Mutating an antibody Fv against the C-terminal domain of TonB

The target was the TonB C-terminal protein from Weeksellaceae: MKKFAFLLLLSICNLCFSQETYNVKTVDQFAIYPTCKDSIDKFAECFDQKLNEDLQTKLSKIKLDKILKTQGEYFAKLNFVVDEEGNFTNIRISGNDVLGRISKEVLLKINNEQIDNETKISPALLNGNPVKINYAVPVKYVIK

The starting Fv was: VH: DVQLQESGPSLVKPSQTLSLTCSVTGDSVRREAWSWIRKFPGNRLEYMGYVNRKGKSGYNPSLKSRISITRDTSKNQYYLDLNSVTTEDTATYYCANRDLKYWGQGTLVTVSA VL: DIVLTQSPATLSVTPGNSVSLSCRASQSIARNLHWYQQKSHESPRLLIKFAAALESGIPSRFSGSGSGTDFTLSINSVETEDFGMYFCQQDFNPPATFGGGTKLEIK

A model of the two together, with the target as the first chain:
Amino acid sequence: MKKFAFLLLLSICNLCFSQETYNVKTVDQFAIYPTCKDSIDKFAECFDQKLNEDLQTKLSKIKLDKILKTQGEYFAKLNFVVDEEGNFTNIRISGNDVLGRISKEVLLKINNEQIDNETKISPALLNGNPVKINYAVPVKYVIK
Amino acid sequence: DVQLQESGPSLVKPSQTLSLTCSVTGDSVRREAWSWIRKFPGNRLEYMGYVNRKGKSGYNPSLKSRISITRDTSKNQYYLDLNSVTTEDTATYYCANRDLKYWGQGTLVTVSA
Amino acid sequence: DIVLTQSPATLSVTPGNSVSLSCRASQSIARNLHWYQQKSHESPRLLIKFAAALESGIPSRFSGSGSGTDFTLSINSVETEDFGMYFCQQDFNPPATFGGGTKLEIK
């Protein structure tokens, strides 16, 4: 009874995969960050490295110490989807609210610049089809 | 449904500027990036360039000194200007969206004295 | 620029037989290779994106494979409406480039 119901849900979910979001281990080719085109075997690792570098570079230009005001370490996490067009969507924040909201705006700016400069992310692929993937970026900022 | 239609002269004299218009229906020119492609006699295709959502353009380096792609969002049109043409610019010119999924019917432009 | 080399230049086939068309890239383009069909007096028609993803409305007798530098378009049981030109196209590195085409013609 319970095993049959579980198998039935798995069969229904096969149709749902065209609507579902995936992770790095379930796709045939991870999304390709624009500066990662030479990292054929390591698209996911390069994506993580390059996105984090771009995020930190843009955050470093913001006077966060004037906004956060108190010395210390601040932590936020951005959870989002890289969609079938290579865009960042469904961005959710956790941790420090101010750092999170600022980091979300920076993430959107990165994506908009990619679109406007024709340096777009290539989408992740499963069975040759573009698919959505879940992604998370931790953000740390230190005011000394 | 997105539809694209090229218009402009079919005959241009050498050294003149080739100017074409693409009229877009079913989508807003402001919302996407739009491309020009040409097909030479002998079936060689060349991507010419684009205009993006911000009105900035990018060009094939082979054409950069001669090409301009612009848009008019109020008319829902975008344009190709190719300066100093020669007979080697004789081709069928297509407008298309940036992803090259939706194409116009194409217009043959002959460059001849 | 990335050069795409298509072979053969012309392929003669009797309807009902199957064919494969080759596209080779001068450097790796991952799976960012797309296939187009162009019949006489028509605009190019997108068949396959990302090496293997069949576009909506394209018959299932069309399929694609490959990654890196070597790509194949296959047509299982060629039909009379399939005759025409076939182009591969890459958008991995600007500028986008096209292959020289393969003419599929009746034998």

The site comprised a helical stretch from N112 to D116, the loop running on from it to P130, and a second patch around K37, D38, I40 and F43. The heavy chain took the end of the helix, with CDR-H2 gathered around D116 and H:Y50 and H:R98 against E118. The light chain covered the rest of the loop and the K37 patch.

Antibody residues carry H: or L:, target residues have no prefix, and numbering is sequential along each chain. All structures and binding effects described here came from computation, and none was measured at the bench. Each variant was compared with its parent, the best design up to that point.

The first mutation, H:N52R in CDR-H2, was expected to hurt binding. The asparagine had rested on D116 and hydrogen-bonded to its backbone. With arginine, the complex could not be modelled reliably, leaving no new contacts to inspect. A positive charge looks attractive beside an aspartate, but the long side chain probably could not reproduce the close backbone bond of a short amide.

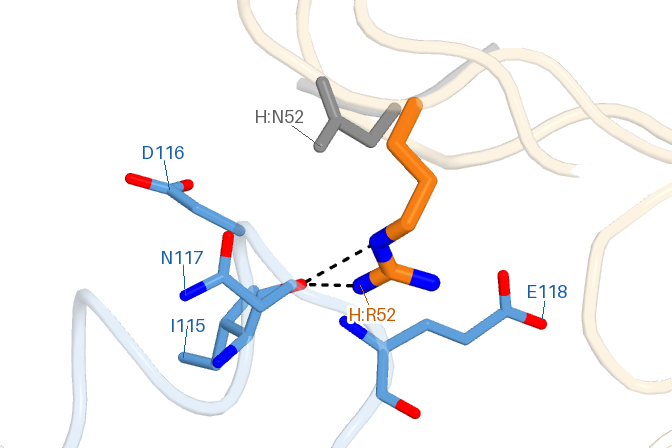
H:N52R is shown beside target residues I115 to E118, with the old side chain gray, the new one orange and the target blue. The close-ups each come from a single predicted structure, whose polar contacts are dashed; a bond that most other predictions lack is treated as absent in the text.

L:A53L, in CDR-L2, was disfavored by the calculation. The alanine had lain against N129, and the variant had no trustworthy placement on the target. There may have been room beside that loop for little more than a methyl group.

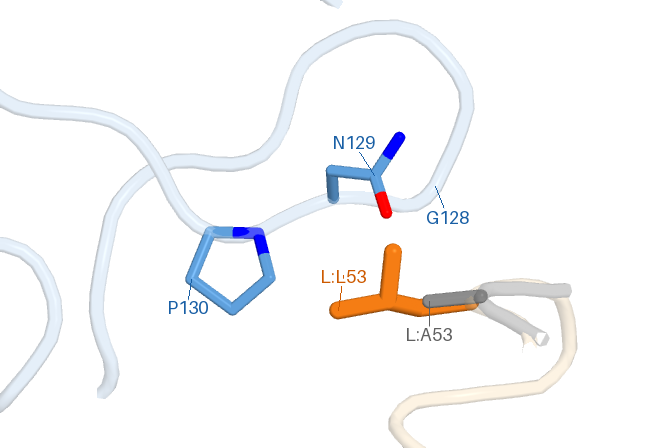
L:A53L is laid onto the parent's pose near target G128, N129 and P130.

Combining H:R98H with L:F92Q was predicted to destabilize the complex. In the parent, H:R98 formed a salt bridge with E118, while L:F92 leaned on K37 and bonded to it through its own backbone. The variant's binding mode was uncertain, and either the lost charge or the lost phenyl ring could have been responsible.

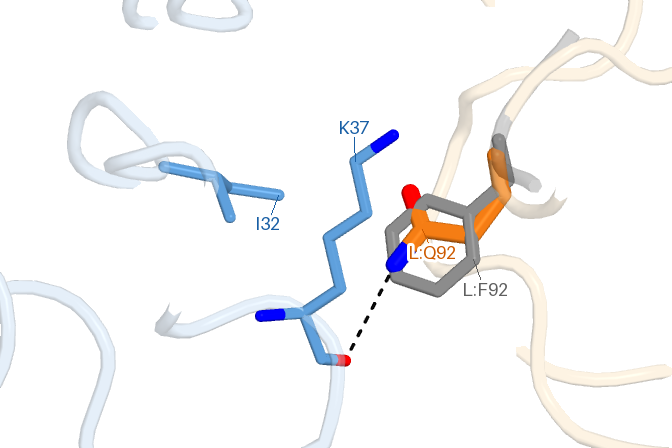
L:F92Q is shown with target I32 and K37.

H:R98N, made alone in CDR-H3, was predicted to be harmful. Again no dependable structure emerged. Being short and neutral, asparagine could not have kept the salt bridge to E118, which suggests that arginine's charge or reach mattered.

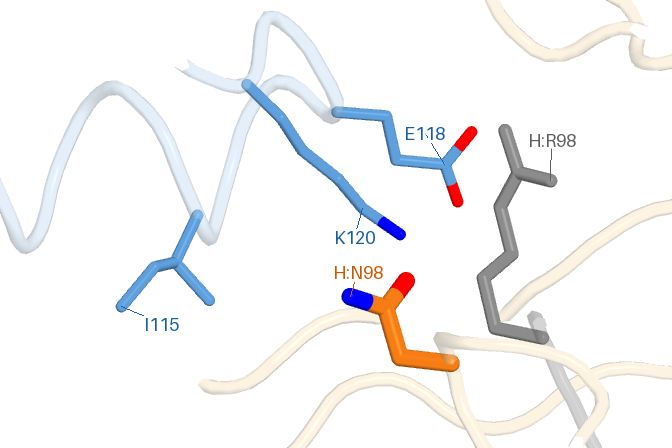
H:R98N is shown among target I115, E118 and K120.

The variant carrying L:R31I in CDR-L1 was predicted to bind more weakly. The arginine had touched L125, seemingly a good partner for isoleucine, yet the variant settled into no clear orientation. Perhaps a short, branched side chain could not reach as far as the flexible stem of arginine.

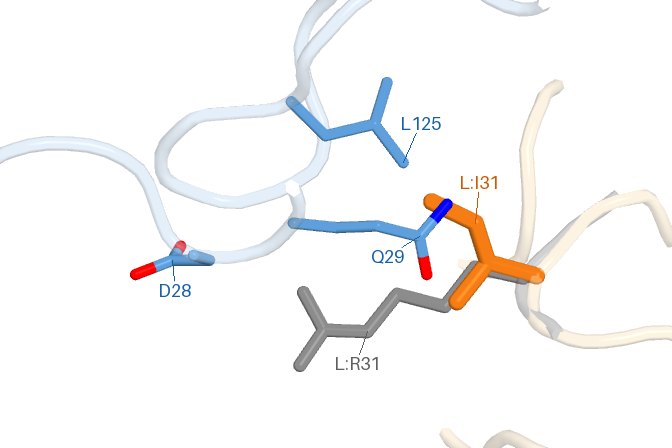
L:R31I is superimposed on the parent's pose beside target D28, Q29 and L125.

Two adjacent CDR-L3 mutations, L:F92W and L:N93T, were together expected to hurt. Both original residues had met K37, the asparagine only glancingly. The new complex was too uncertain to interpret, so the starting design remained the parent.

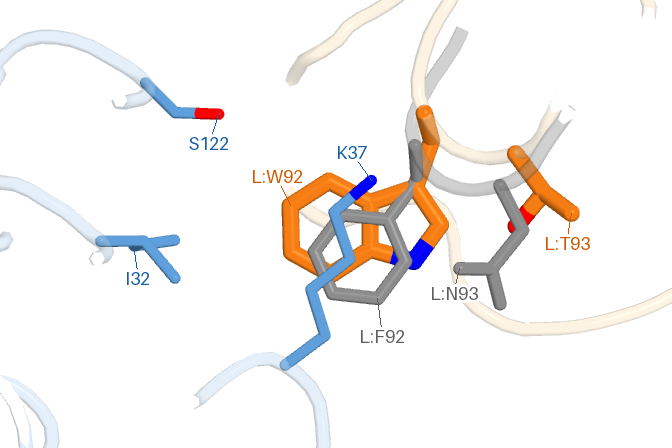
L:F92W and L:N93T are shown with target I32, K37 and S122.

With L:N32L in CDR-L1, the Fv was predicted to bind much more tightly. The asparagine's hydrogen bond to S122 gave way to leucine packing against the same residue, and L:A53 gained a backbone-to-backbone hydrogen bond with G128. A polar contact must repay the cost of shedding water, so leucine may have filled this spot more cheaply while letting the light chain sit better on the loop. This variant became the parent.

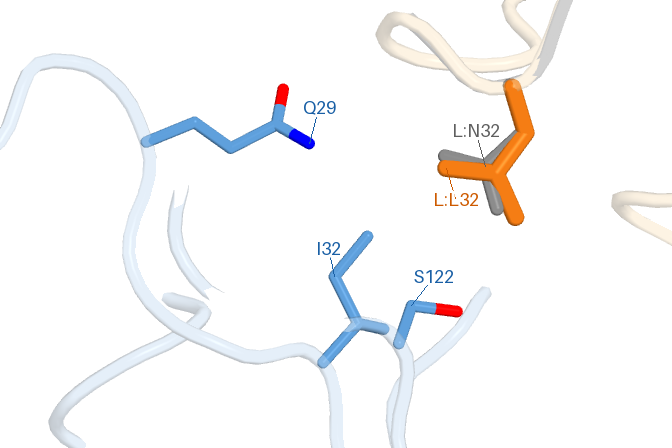
L:N32L is shown with target Q29, I32 and S122.

Next came L:S28K with L:N93K, a pair predicted to stabilize the complex. The old residues had only grazed I40 and K37, respectively. Now L:K28 lay against I40, and L:K93 packed against K37 and formed a salt bridge with D38. Lysine offers a long hydrocarbon stem as well as a charged tip, and both seemed useful here, although neither mutation was tested alone. Both were carried forward.

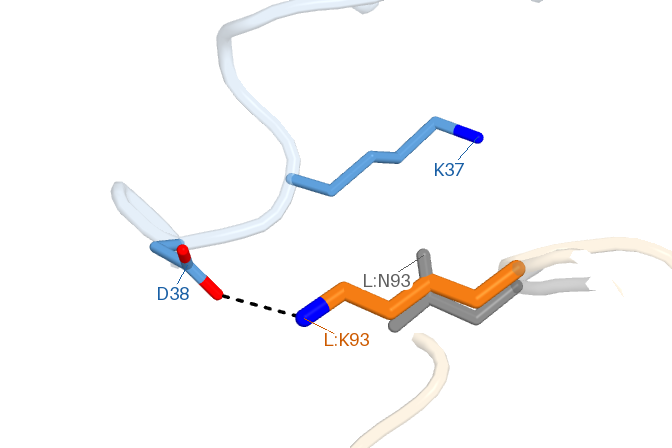
L:N93K is shown next to target K37 and D38.

On this new parent, the calculation disfavored L:F92L. The phenylalanine by now touched both K37 and I40. Leucine kept the packing and backbone hydrogen bond with K37 but lost I40, with nothing in return. That loss plausibly explained the result, and the phenylalanine stayed.

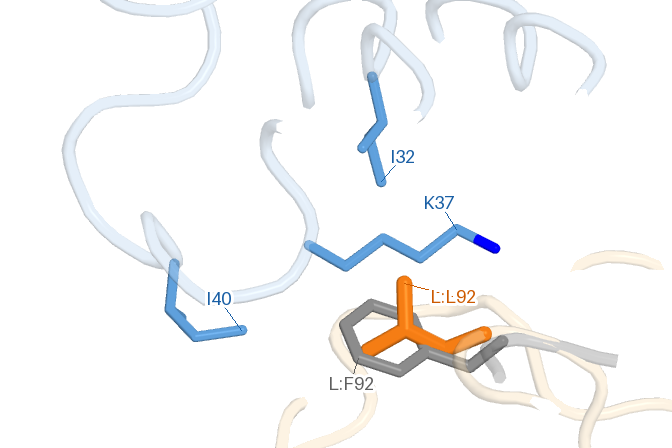
L:F92L is shown with target I32, K37 and I40.

H:A33L, in CDR-H1, was expected to help a great deal. The residue's own contacts hardly explained why, since alanine had just brushed E118 and leucine just brushed I115, D116 and N117. The larger changes lay nearby. H:R53 gained a hydrogen bond to the backbone of N112 and packing against D116, while H:R98 gave up its packing and salt bridge with E118 and bonded to the backbone of I115. The added bulk may have reseated the heavy chain on the end of the helix. The leucine joined the parent.

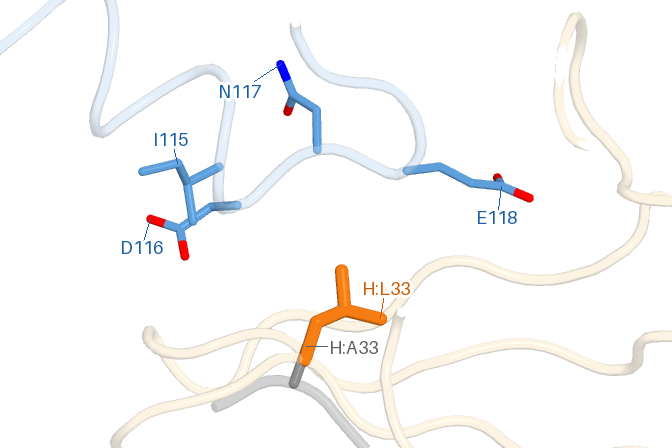
H:A33L is shown beside target I115, D116, N117 and E118.

L:F92W, this time by itself, was predicted to weaken binding. Tryptophan retained the K37 contacts and reached I32 and F43 in place of I40, and H:L33 came to rest on I115. However, the salt bridge from H:K54 to D116 disappeared, as did the hydrogen bonds from H:R98 to the E118 backbone and from L:A53 to G128. The larger ring seemed to win local packing at the expense of the fit elsewhere, and it was not kept.

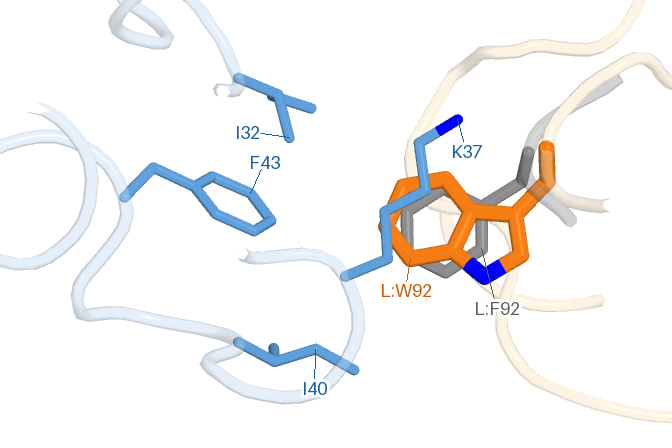
L:F92W is shown among target I32, K37, I40 and F43.

L:F92L was then repeated with H:L33 present, and was predicted to be essentially neutral. Leucine still touched K37 but lost the backbone hydrogen bond and the I40 contact. This time both it and L:L32 picked up packing against target I32, which may have supplied the compensation missing earlier. The parent was left unchanged.

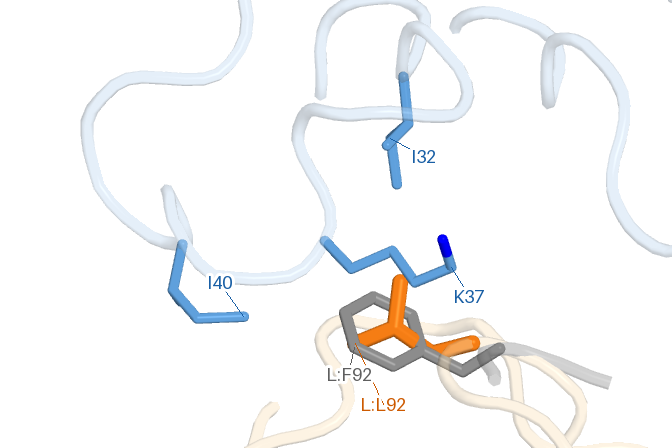
L:F92L is shown near target I32, K37 and I40.

In CDR-L2, L:F50M was strongly disfavored by the calculation. The phenyl ring had spanned P123, L125 and P130, whereas methionine held P123 and L125 but let go of P130. Prolines stack well against aromatic faces, and a flexible thioether was probably a poor substitute for that flat surface.

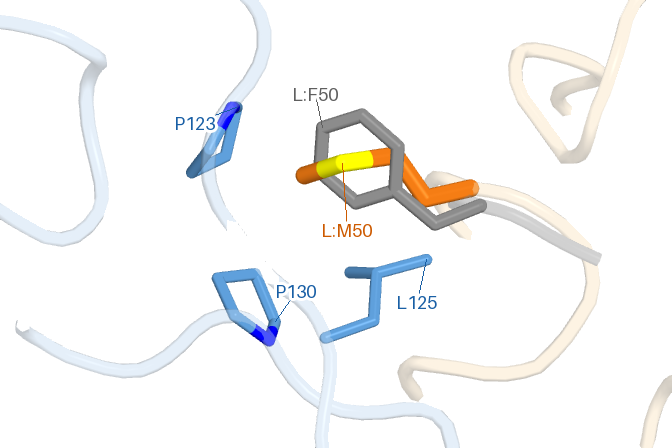
L:F50M is shown with target P123, L125 and P130.

H:K54D, in CDR-H2, was predicted to destabilize the complex severely. Lysine had packed against D116 and formed a salt bridge with it, and aspartate put a negative charge beside that same carboxylate. H:R98 also lost its bond to the E118 backbone. A new salt bridge between H:D99 and K120 apparently could not offset these losses and the likely repulsion.

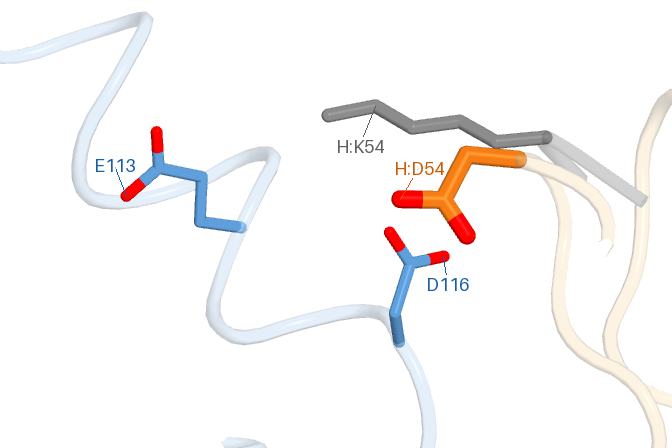
H:K54D is shown with target E113 and D116.

The best design carried H:A33L, L:S28K, L:N32L and L:N93K. Its interface was modelled with confidence, and it was predicted to bind far more tightly than the starting Fv.

Its sequence was: VH: DVQLQESGPSLVKPSQTLSLTCSVTGDSVRRELWSWIRKFPGNRLEYMGYVNRKGKSGYNPSLKSRISITRDTSKNQYYLDLNSVTTEDTATYYCANRDLKYWGQGTLVTVSA VL: DIVLTQSPATLSVTPGNSVSLSCRASQKIARLLHWYQQKSHESPRLLIKFAAALESGIPSRFSGSGSGTDFTLSINSVETEDFGMYFCQQDFKPPATFGGGTKLEIK

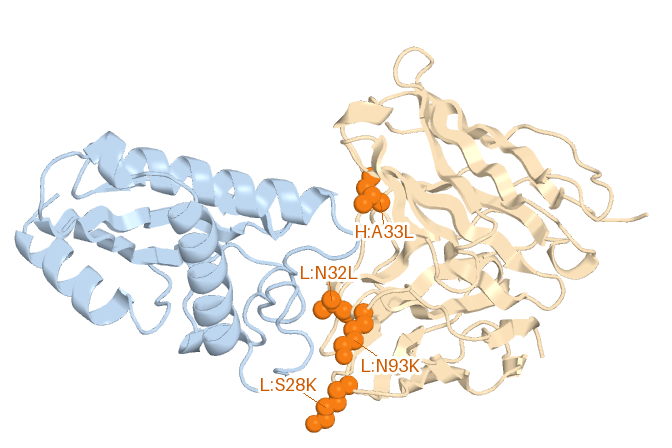
The whole final complex is shown with the target pale blue, the Fv pale orange and the mutated side chains as orange spheres.

Taken together, the predictions favored a binder that met D116 with positive side chains at H:53 and H:54 and a short amide at H:52, and that kept arginine at H:98 to bond with the neighboring target backbone. Along the loop from S122 to P130 they favored close packing, with leucine at L:32, an aromatic ring at L:50 and, less certainly, a long side chain at L:31 and a small one at L:53. At the K37 patch, lysines at L:28 and L:93 were favored as a pair, and nothing tried improved on phenylalanine at L:92. Leucine at H:33 was strongly preferred to alanine, probably for its effect on its neighbors. The changes to avoid, by these calculations, were above all a negative charge beside D116 and loss of the ring at L:50, followed by extra bulk at H:52, L:53 or L:92 and shorter replacements for the arginines at H:98 and L:31.